# Editing a minibinder against PqqD

Our target is pyrroloquinoline quinone biosynthesis protein PqqD, from Actinomycetes.

Target sequence: MRYRIADDVAWVSEEDLDGGEEPTAYLTRVPKGPPILLEGSGCVVWLALDEGGTLEEVIATAAAMTGAEPDSISDDVATLVDQLVVIGVVIEE

Starting binder: PPPPAAASYYGRKRRYRYAPAMEGYREEEVEEFFRLMDMAVAGELSPEELQRRLEEIDERVERR

Folding the sequences together gives this model.
Amino acid sequence: MRYRIADDVAWVSEEDLDGGEEPTAYLTRVPKGPPILLEGSGCVVWLALDEGGTLEEVIATAAAMTGAEPDSISDDVATLVDQLVVIGVVIEE
Amino acid sequence: PPPPAAASYYGRKRRYRYAPAMEGYREEEVEEFFRLMDMAVAGELSPEELQRRLEEIDERVERR
Repeated sequence: MRYRIADDVAWVSEEDLDGGEEPTAYLTRVPKGPPILLEGSGCVVWLALDEGGTLEEVIATAAAMTGAEPDSISDDVATLVDQLVVIGVVIEE
Repeated sequence: PPPPAAASYYGRKRRYRYAPAMEGYREEEVEEFFRLMDMAVAGELSPEELQRRLEEIDERVERR
């Protein structure tokens, strides 16, 4: 299974490169979606999904971004990815 | 089509992703769409106000 952001999603993210503030993303399906706000670890997962890949690859990317061990975040990442698939903003291939 | 943009603002990075579904939008509509998204990310626009403003743009596009 590979995961990617759906083609009908427009989004903006902001990252503090100095690490002082948590990252944030707003995303919306076009033309008809409510905006969805992802903050902190939610935004990290979203940015990992922008690279795409298997769930393991998404977990590894998110772990590298946060300095976490992959095993320490794997369940939380998997849960959020599944929620984003159910909403329809992420595609499972 | 709008330029793909990543912008750095003195230690901050923004990424913008255009949806291919926006092909029917005029350039000025895409610009306004992402300006509103920028405001929301910056905390200058509430989720409810963002939704209303984006829906207005989407409706104009649909009417054409």

Every structure and every outcome we discuss is computed, and none is measured.

## Design 1: A19S

We begin with A19S, which is predicted to be beneficial. In a binder loop, Ala19 rests against the target's Asp8, Val9 and Ala10. Serine stays against Asp8 and Ala10 and adds a hydrogen bond to the backbone of target Asp7. That bond plausibly outweighs a little lost packing, and this becomes our working design.

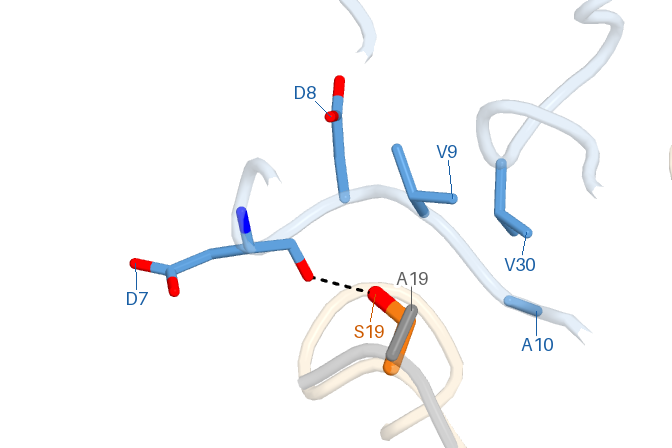
A19S beside target Asp7 to Ala10 and Val30, with the old side chain gray, the new one orange and target residues blue. These views use one predicted model apiece and draw its polar contacts as dashes; the text goes by what most predictions agree on, which may be fewer bonds.

## Design 2: L50E

With L50E, predicted binding is greatly reduced. Leu50, in the binder's second helix, lies against the target's Tyr26 and Pro35. The variant cannot be placed reliably on the target, so we can only infer that a carboxylate is a poor match for those largely nonpolar rings. We keep leucine.

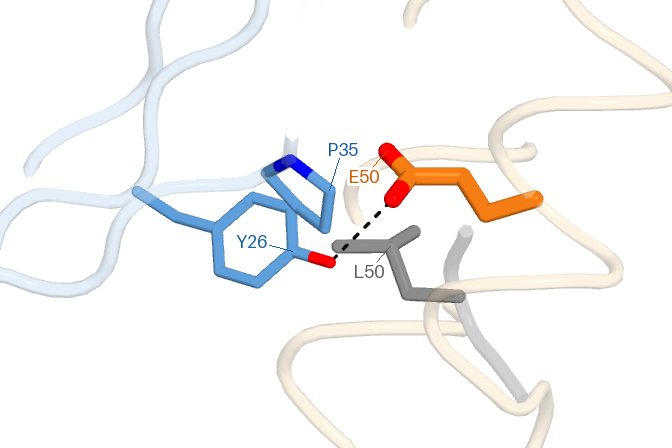
L50E with target Tyr26 and Pro35.

## Design 3: R15T+P20V

The pair R15T+P20V is expected to reduce affinity. On the binder's strand, Thr15 keeps the backbone hydrogen bond to target Ser13 and touches Trp11, but gives up arginine's salt bridge to target Glu15 and its contact with Leu47. In the loop, Val20 gains a backbone bond to target Asp7. The lost bridge may be the cost, though we cannot separate the edits. Neither is kept.

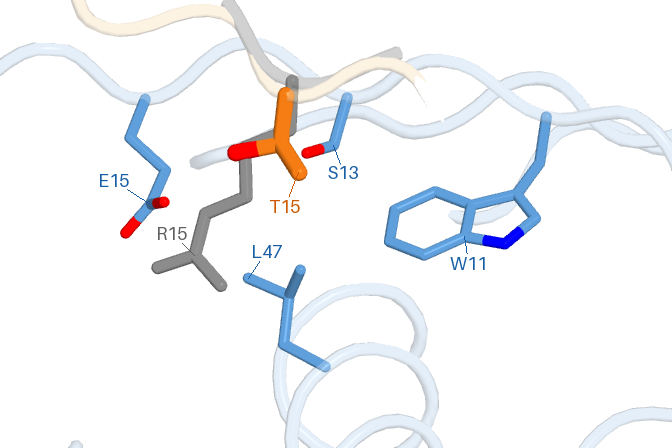
R15T with target Trp11, Ser13, Glu15 and Leu47.

## Design 4: R14E

Now take R14E, which is predicted to be strongly deleterious. The binder's Arg14 reaches from the strand to form a salt bridge with the target's Glu14. Glutamate puts two negative charges close together, and the neighboring bridge from binder Arg15 to target Glu15 also disappears. Turning attraction into repulsion is the likely explanation, and arginine stays.

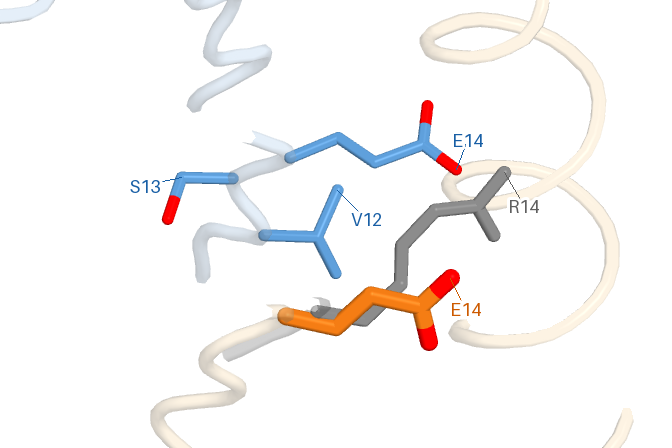
R14E with target Val12, Ser13 and Glu14.

## Design 5: P20R

P20R is expected to enhance affinity. The loop's Pro20 only grazes target Asp7, whereas arginine settles against it and makes a backbone hydrogen bond. Binder Ser19 also shifts its hydrogen bond to target Asp8 and picks up Val30, while a few other contacts lapse.

Why might this help? Proline has no backbone NH to donate, and arginine supplies one, along with a positive charge near an aspartate. Valine made a backbone bond here too, but R15T may have masked any benefit. Arg20 joins Ser19 in the working design.

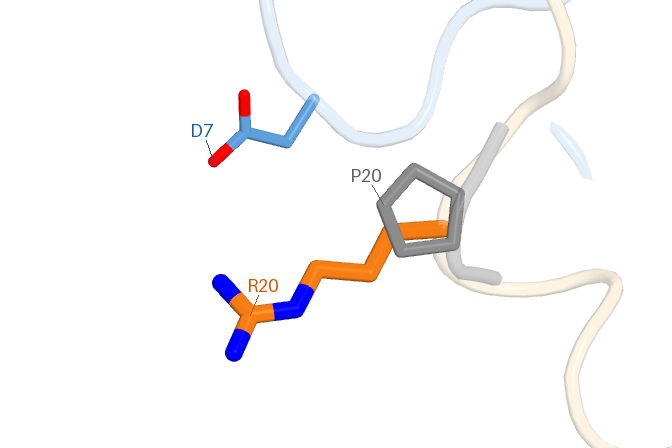
P20R with target Asp7.

## Design 6: A40W

The A40W design is expected to be a weaker binder. Ala40, in the binder's first helix, touches target Tyr26, and tryptophan reaches on to Pro35 and Ile36. But look at the cost: binder Tyr25, Phe33 and Met37 lose their respective contacts with target Val30, Thr28 and Trp11. The bulky ring seems to disturb the surrounding fit, so we retain alanine.

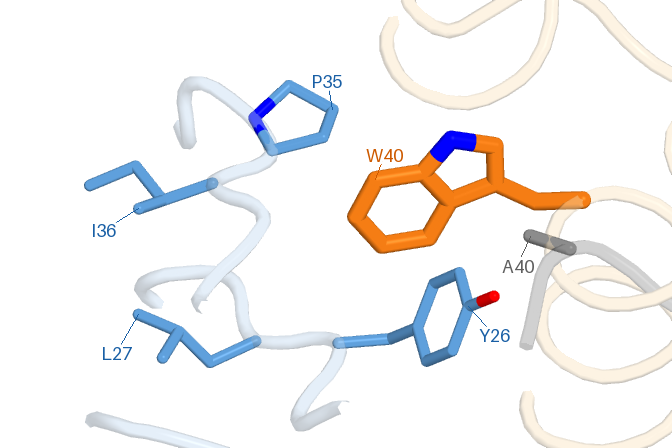
A40W with target Tyr26, Leu27, Pro35 and Ile36.

## Design 7: K13R+Y18F

Together, K13R+Y18F are predicted to be harmful. On the strand, Arg13 keeps lysine's backbone bond to target Glu15 and its contact with Leu17, and adds a salt bridge to Glu15. Loop position 18 hardly meets the target with either ring. Binder Met22 does lose target Val30, but the contacts offer no clear explanation or single culprit. We drop both edits.

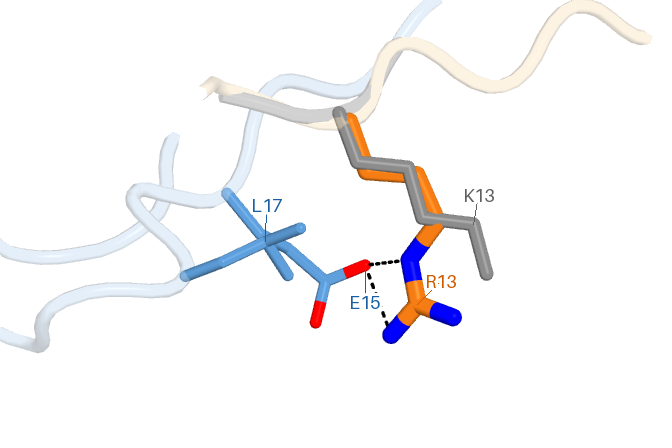
K13R with target Glu15 and Leu17.

## Design 8: K13M

K13M leaves predicted binding unchanged. Methionine, like lysine, lays a long side chain against target Leu17 while its backbone bonds to Glu15. This suggests that the positive charge at this strand position is dispensable. With nothing gained, the working design keeps lysine.

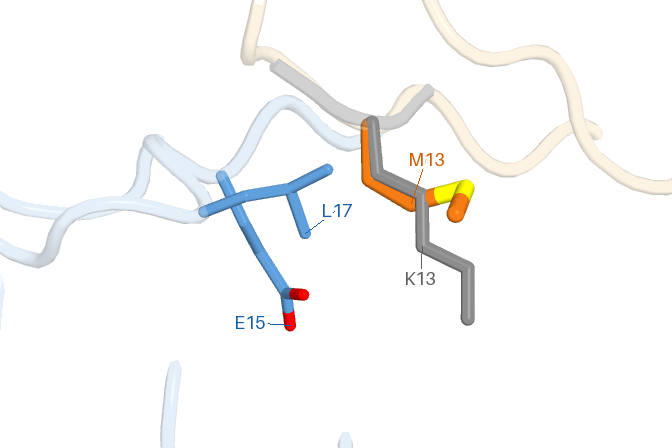
K13M with target Glu15 and Leu17.

## Design 9: A21I

A21I is predicted to be deleterious. In the working design, the loop's Ala21 sits against target Val30, while isoleucine only brushes Val30 and Asp7. Binder Ser19 also loses Val30, and farther away Gly11 and Arg15 lose their bonds to target Leu17 and Glu15. Perhaps this larger hydrophobic group shifts how the binder sits. We set it aside.

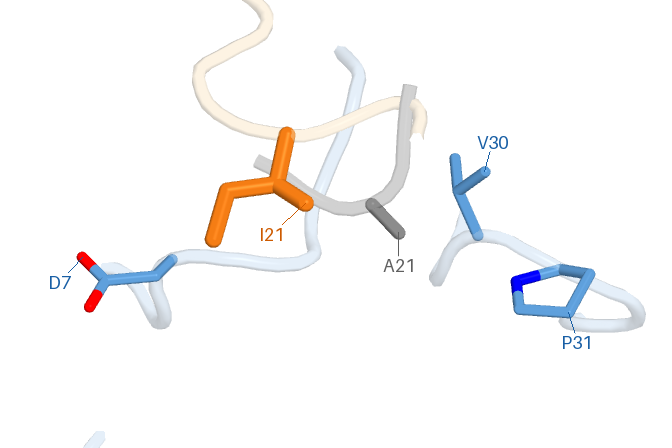
A21I with target Asp7, Val30 and Pro31.

## Design 10: R20K

What about R20K? It is predicted to be neutral. Lysine reproduces both the backbone hydrogen bond and the packing with target Asp7, so this loop position apparently has no special need for arginine's guanidinium group. We continue with Arg20.

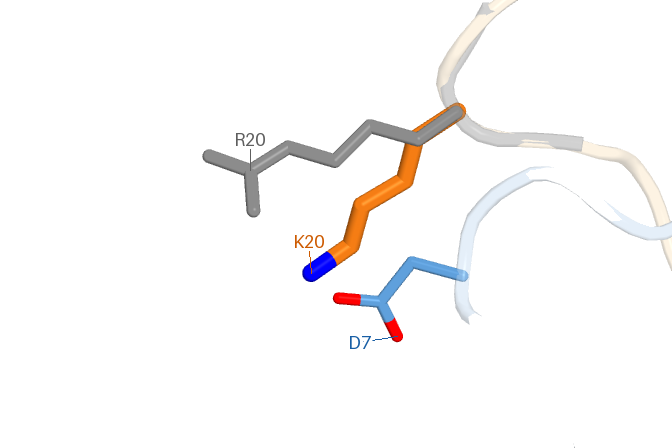
R20K with target Asp7.

## Design 11: M22K

M22K is expected to reduce affinity sharply. Met22, in the binder's loop, makes a hydrophobic contact with target Val30. With lysine, the prediction finds no dependable arrangement of the complex, so we have no new contacts to read. The expense of burying a charge against valine is a reasonable guess, and methionine remains.

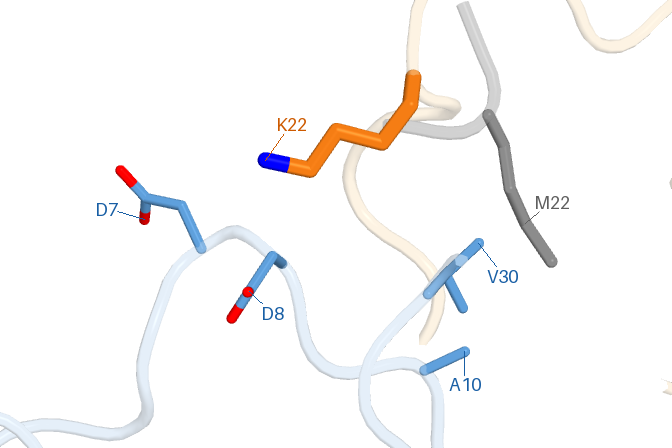
M22K, laid onto the earlier design's pose, with target Asp7, Asp8, Ala10 and Val30.

## Design 12: R15K

Back on the strand, R15K is predicted to be harmless. The backbone bond to target Ser13 survives, while the side chain changes partners on the target: its salt bridge moves from Glu15 to Asp50, and its packing from Leu47 to Trp11. That looks like an even trade, whereas threonine made no replacement bridge. We stay with arginine.

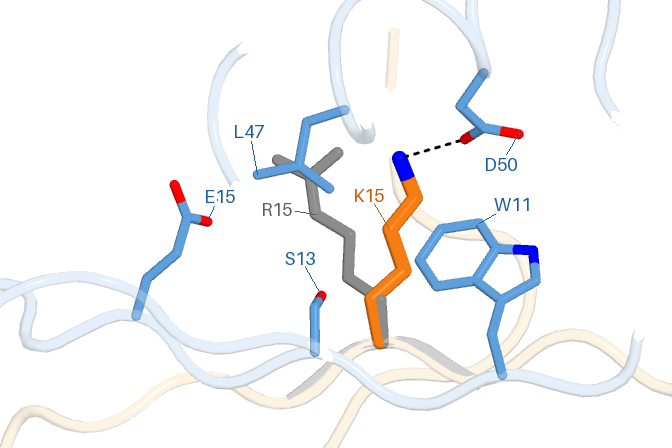
R15K with target Trp11, Ser13, Glu15, Leu47 and Asp50.

## Design 13: L50P

The L50P design is expected to be a much weaker binder. Proline keeps leucine's contact with target Tyr26 but loses Pro35. Other contacts rearrange, with binder Ser19 letting go of target Asp8 and binder Phe33 of target Val30. Proline covers less surface and may distort the second helix. Taken with L50E, this argues for a helix-friendly hydrophobic residue, and we keep Leu50.

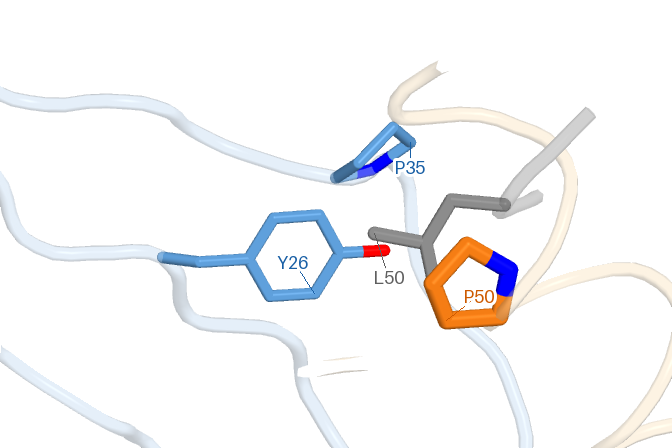
L50P with target Tyr26 and Pro35.

## Design 14: A40K

A40K is predicted to be very harmful. Alanine fits against target Tyr26, but the lysine variant yields no trustworthy model of the complex. Recall that tryptophan also fared worse here. Since the two differ so much in chemistry, limited room beside the first helix is a plausible common cause, with charge perhaps adding to it. Ala40 stays.

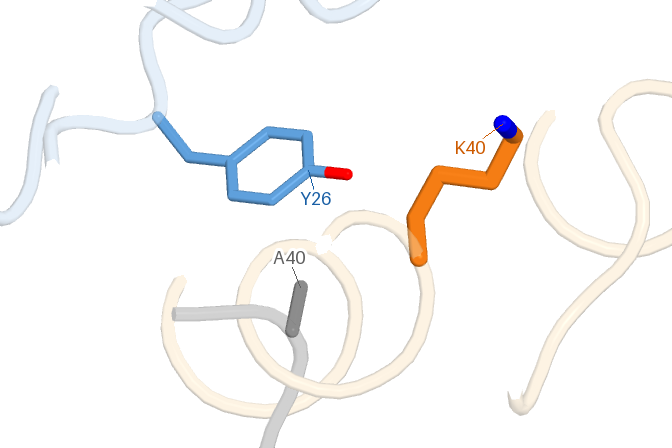
A40K, laid onto the earlier design's pose, with target Tyr26.

## Design 15: K13N

With K13N, predicted binding is reduced. Asparagine preserves the strand's backbone bond to target Glu15 and its contact with Leu17, and binder Gln51 even regains target Pro34. The contacts do not explain this result. Nor does loss of charge alone, since methionine is tolerated. We leave this edit behind.

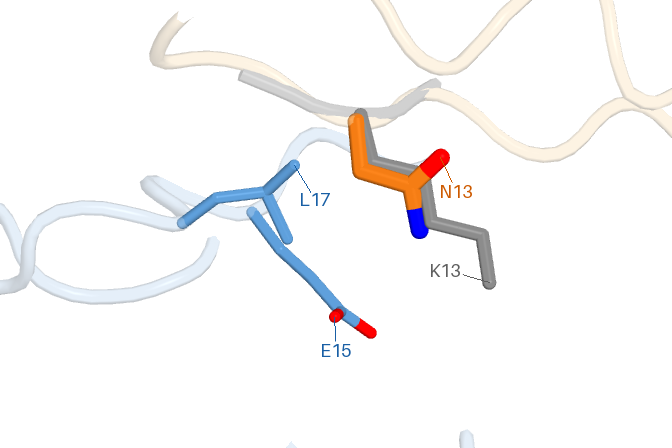
K13N with target Glu15 and Leu17.

## Design 16: A21T+P47E

With A21T+P47E, predicted binding is improved. Where the loop's Ala21 simply touches target Val30, threonine hydrogen-bonds to that residue's backbone and leans on target Asp8. Threonine is branched like isoleucine, but it is smaller and carries a hydroxyl, which may suit this site.

In the second helix, Pro47 only skims target Tyr26 and Pro35, while Glu47 lies against Tyr26. Binder Val41 also gains target Ala25. Either edit or both could be responsible, and both enter the working design.

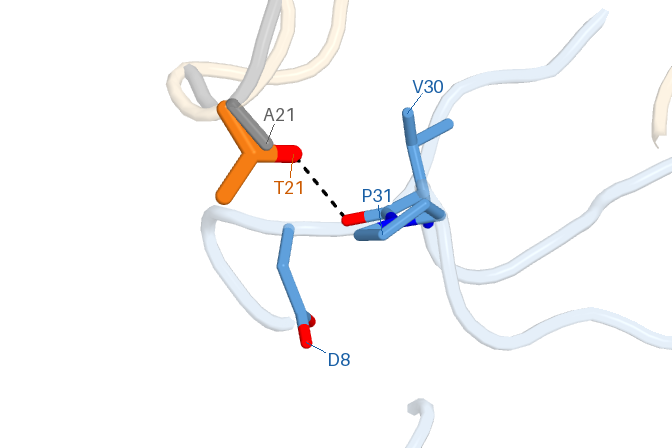
A21T with target Asp8, Val30 and Pro31.

## Design 17: E47R+L54F

E47R+L54F, both in the second helix, are expected to reduce affinity. Arg47 keeps target Tyr26 and adds Pro35, and Phe54 presses on target Thr28, which leucine scarcely reaches. Meanwhile, binder Met37 loses Thr28, and binder Val41 exchanges target Thr24 and Ala25 for Tyr26. One helix may be gaining at the other's expense, though we cannot say through which edit. Neither goes forward.

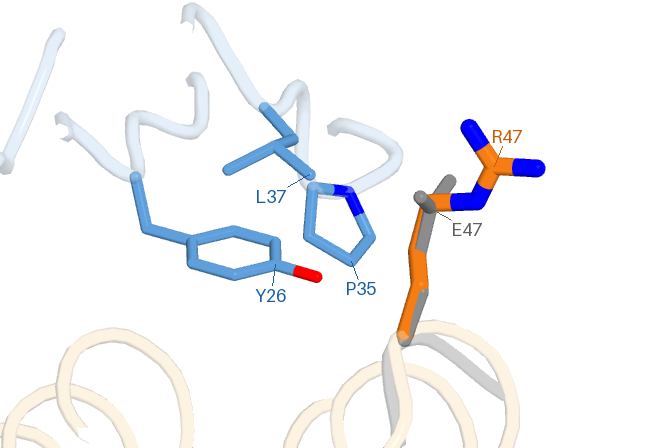
E47R with target Tyr26, Pro35 and Leu37.

## Design 18: R12V

R12V is predicted to be neutral. Valine still touches target Glu14, but arginine's salt bridges to Glu14 and Glu21 are gone. These bridges may be exposed enough to contribute little, or valine's liking for strands may compensate. The working design retains Arg12.

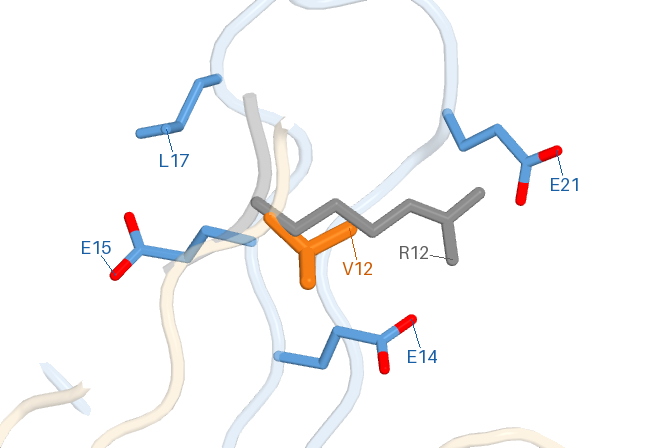
R12V with target Glu14, Glu15, Leu17 and Glu21.

## Design 19: K13H

For K13H, predicted binding is essentially unchanged. Histidine maintains the backbone bond to target Glu15 and the contact with Leu17. Like methionine, it suggests that this strand position accepts quite different side chains, although asparagine warns us that there are limits. Lysine stays.

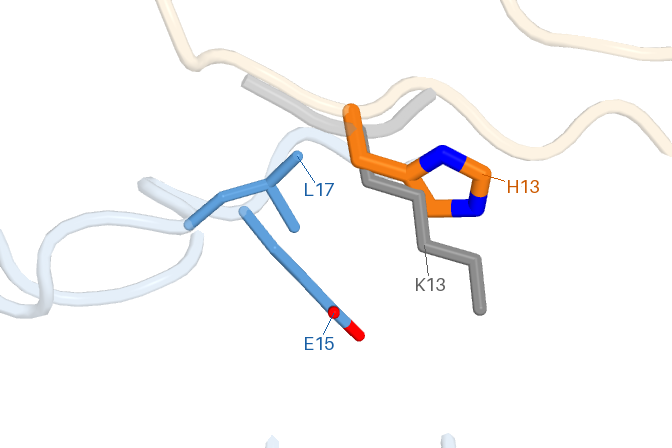
K13H with target Glu15 and Leu17.

## A19S+P20R+A21T+P47E

Our best overall is design 16, which carries these four edits. Its interface is modelled with confidence, and it is expected to be a much stronger binder than the starting sequence.

Final binder: PPPPAAASYYGRKRRYRYSRTMEGYREEEVEEFFRLMDMAVAGELSEEELQRRLEEIDERVERR

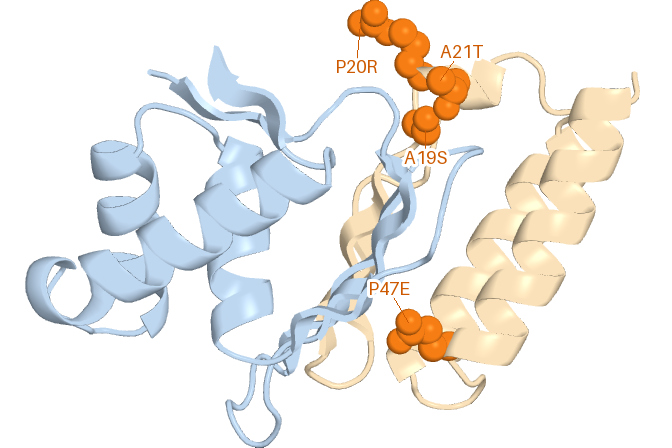
The final complex, with the target pale blue, the binder pale orange and the side chains of A19S+P20R+A21T+P47E as orange spheres.

So what does PqqD want from a binder? The predictions favor a strand whose positions 13, 15 and 17 make backbone hydrogen bonds with target Glu15, Ser13 and Trp11. Basic side chains complement the nearby acids: binder Arg14 meets target Glu14, position 15 takes arginine or lysine, and the unedited Arg17 meets target Asp50. Binder positions 12 and 13 can each do without their charge.

In the following loop, they favor serine at 19, bonding to the target's backbone, and arginine or lysine at 20, beside target Asp7. Binder Thr21 adds another bond to the target's backbone, though it is favored only as tested, together with Glu47.

For the nonpolar surface, they favor a hydrophobic Met22 against target Val30, a small Ala40 against target Tyr26, and a hydrophobic Leu50 across Tyr26 and Pro35. Binder Phe33, Met37 and Val41 extend that packing but are untested by edits.

The predictions warn most strongly against an acid at binder position 14, lysine at 22 or 40, and glutamate or proline at 50. They also disfavor asparagine at 13, isoleucine at 21, and bulk such as tryptophan at 40, whose new contacts come with the loss of existing ones.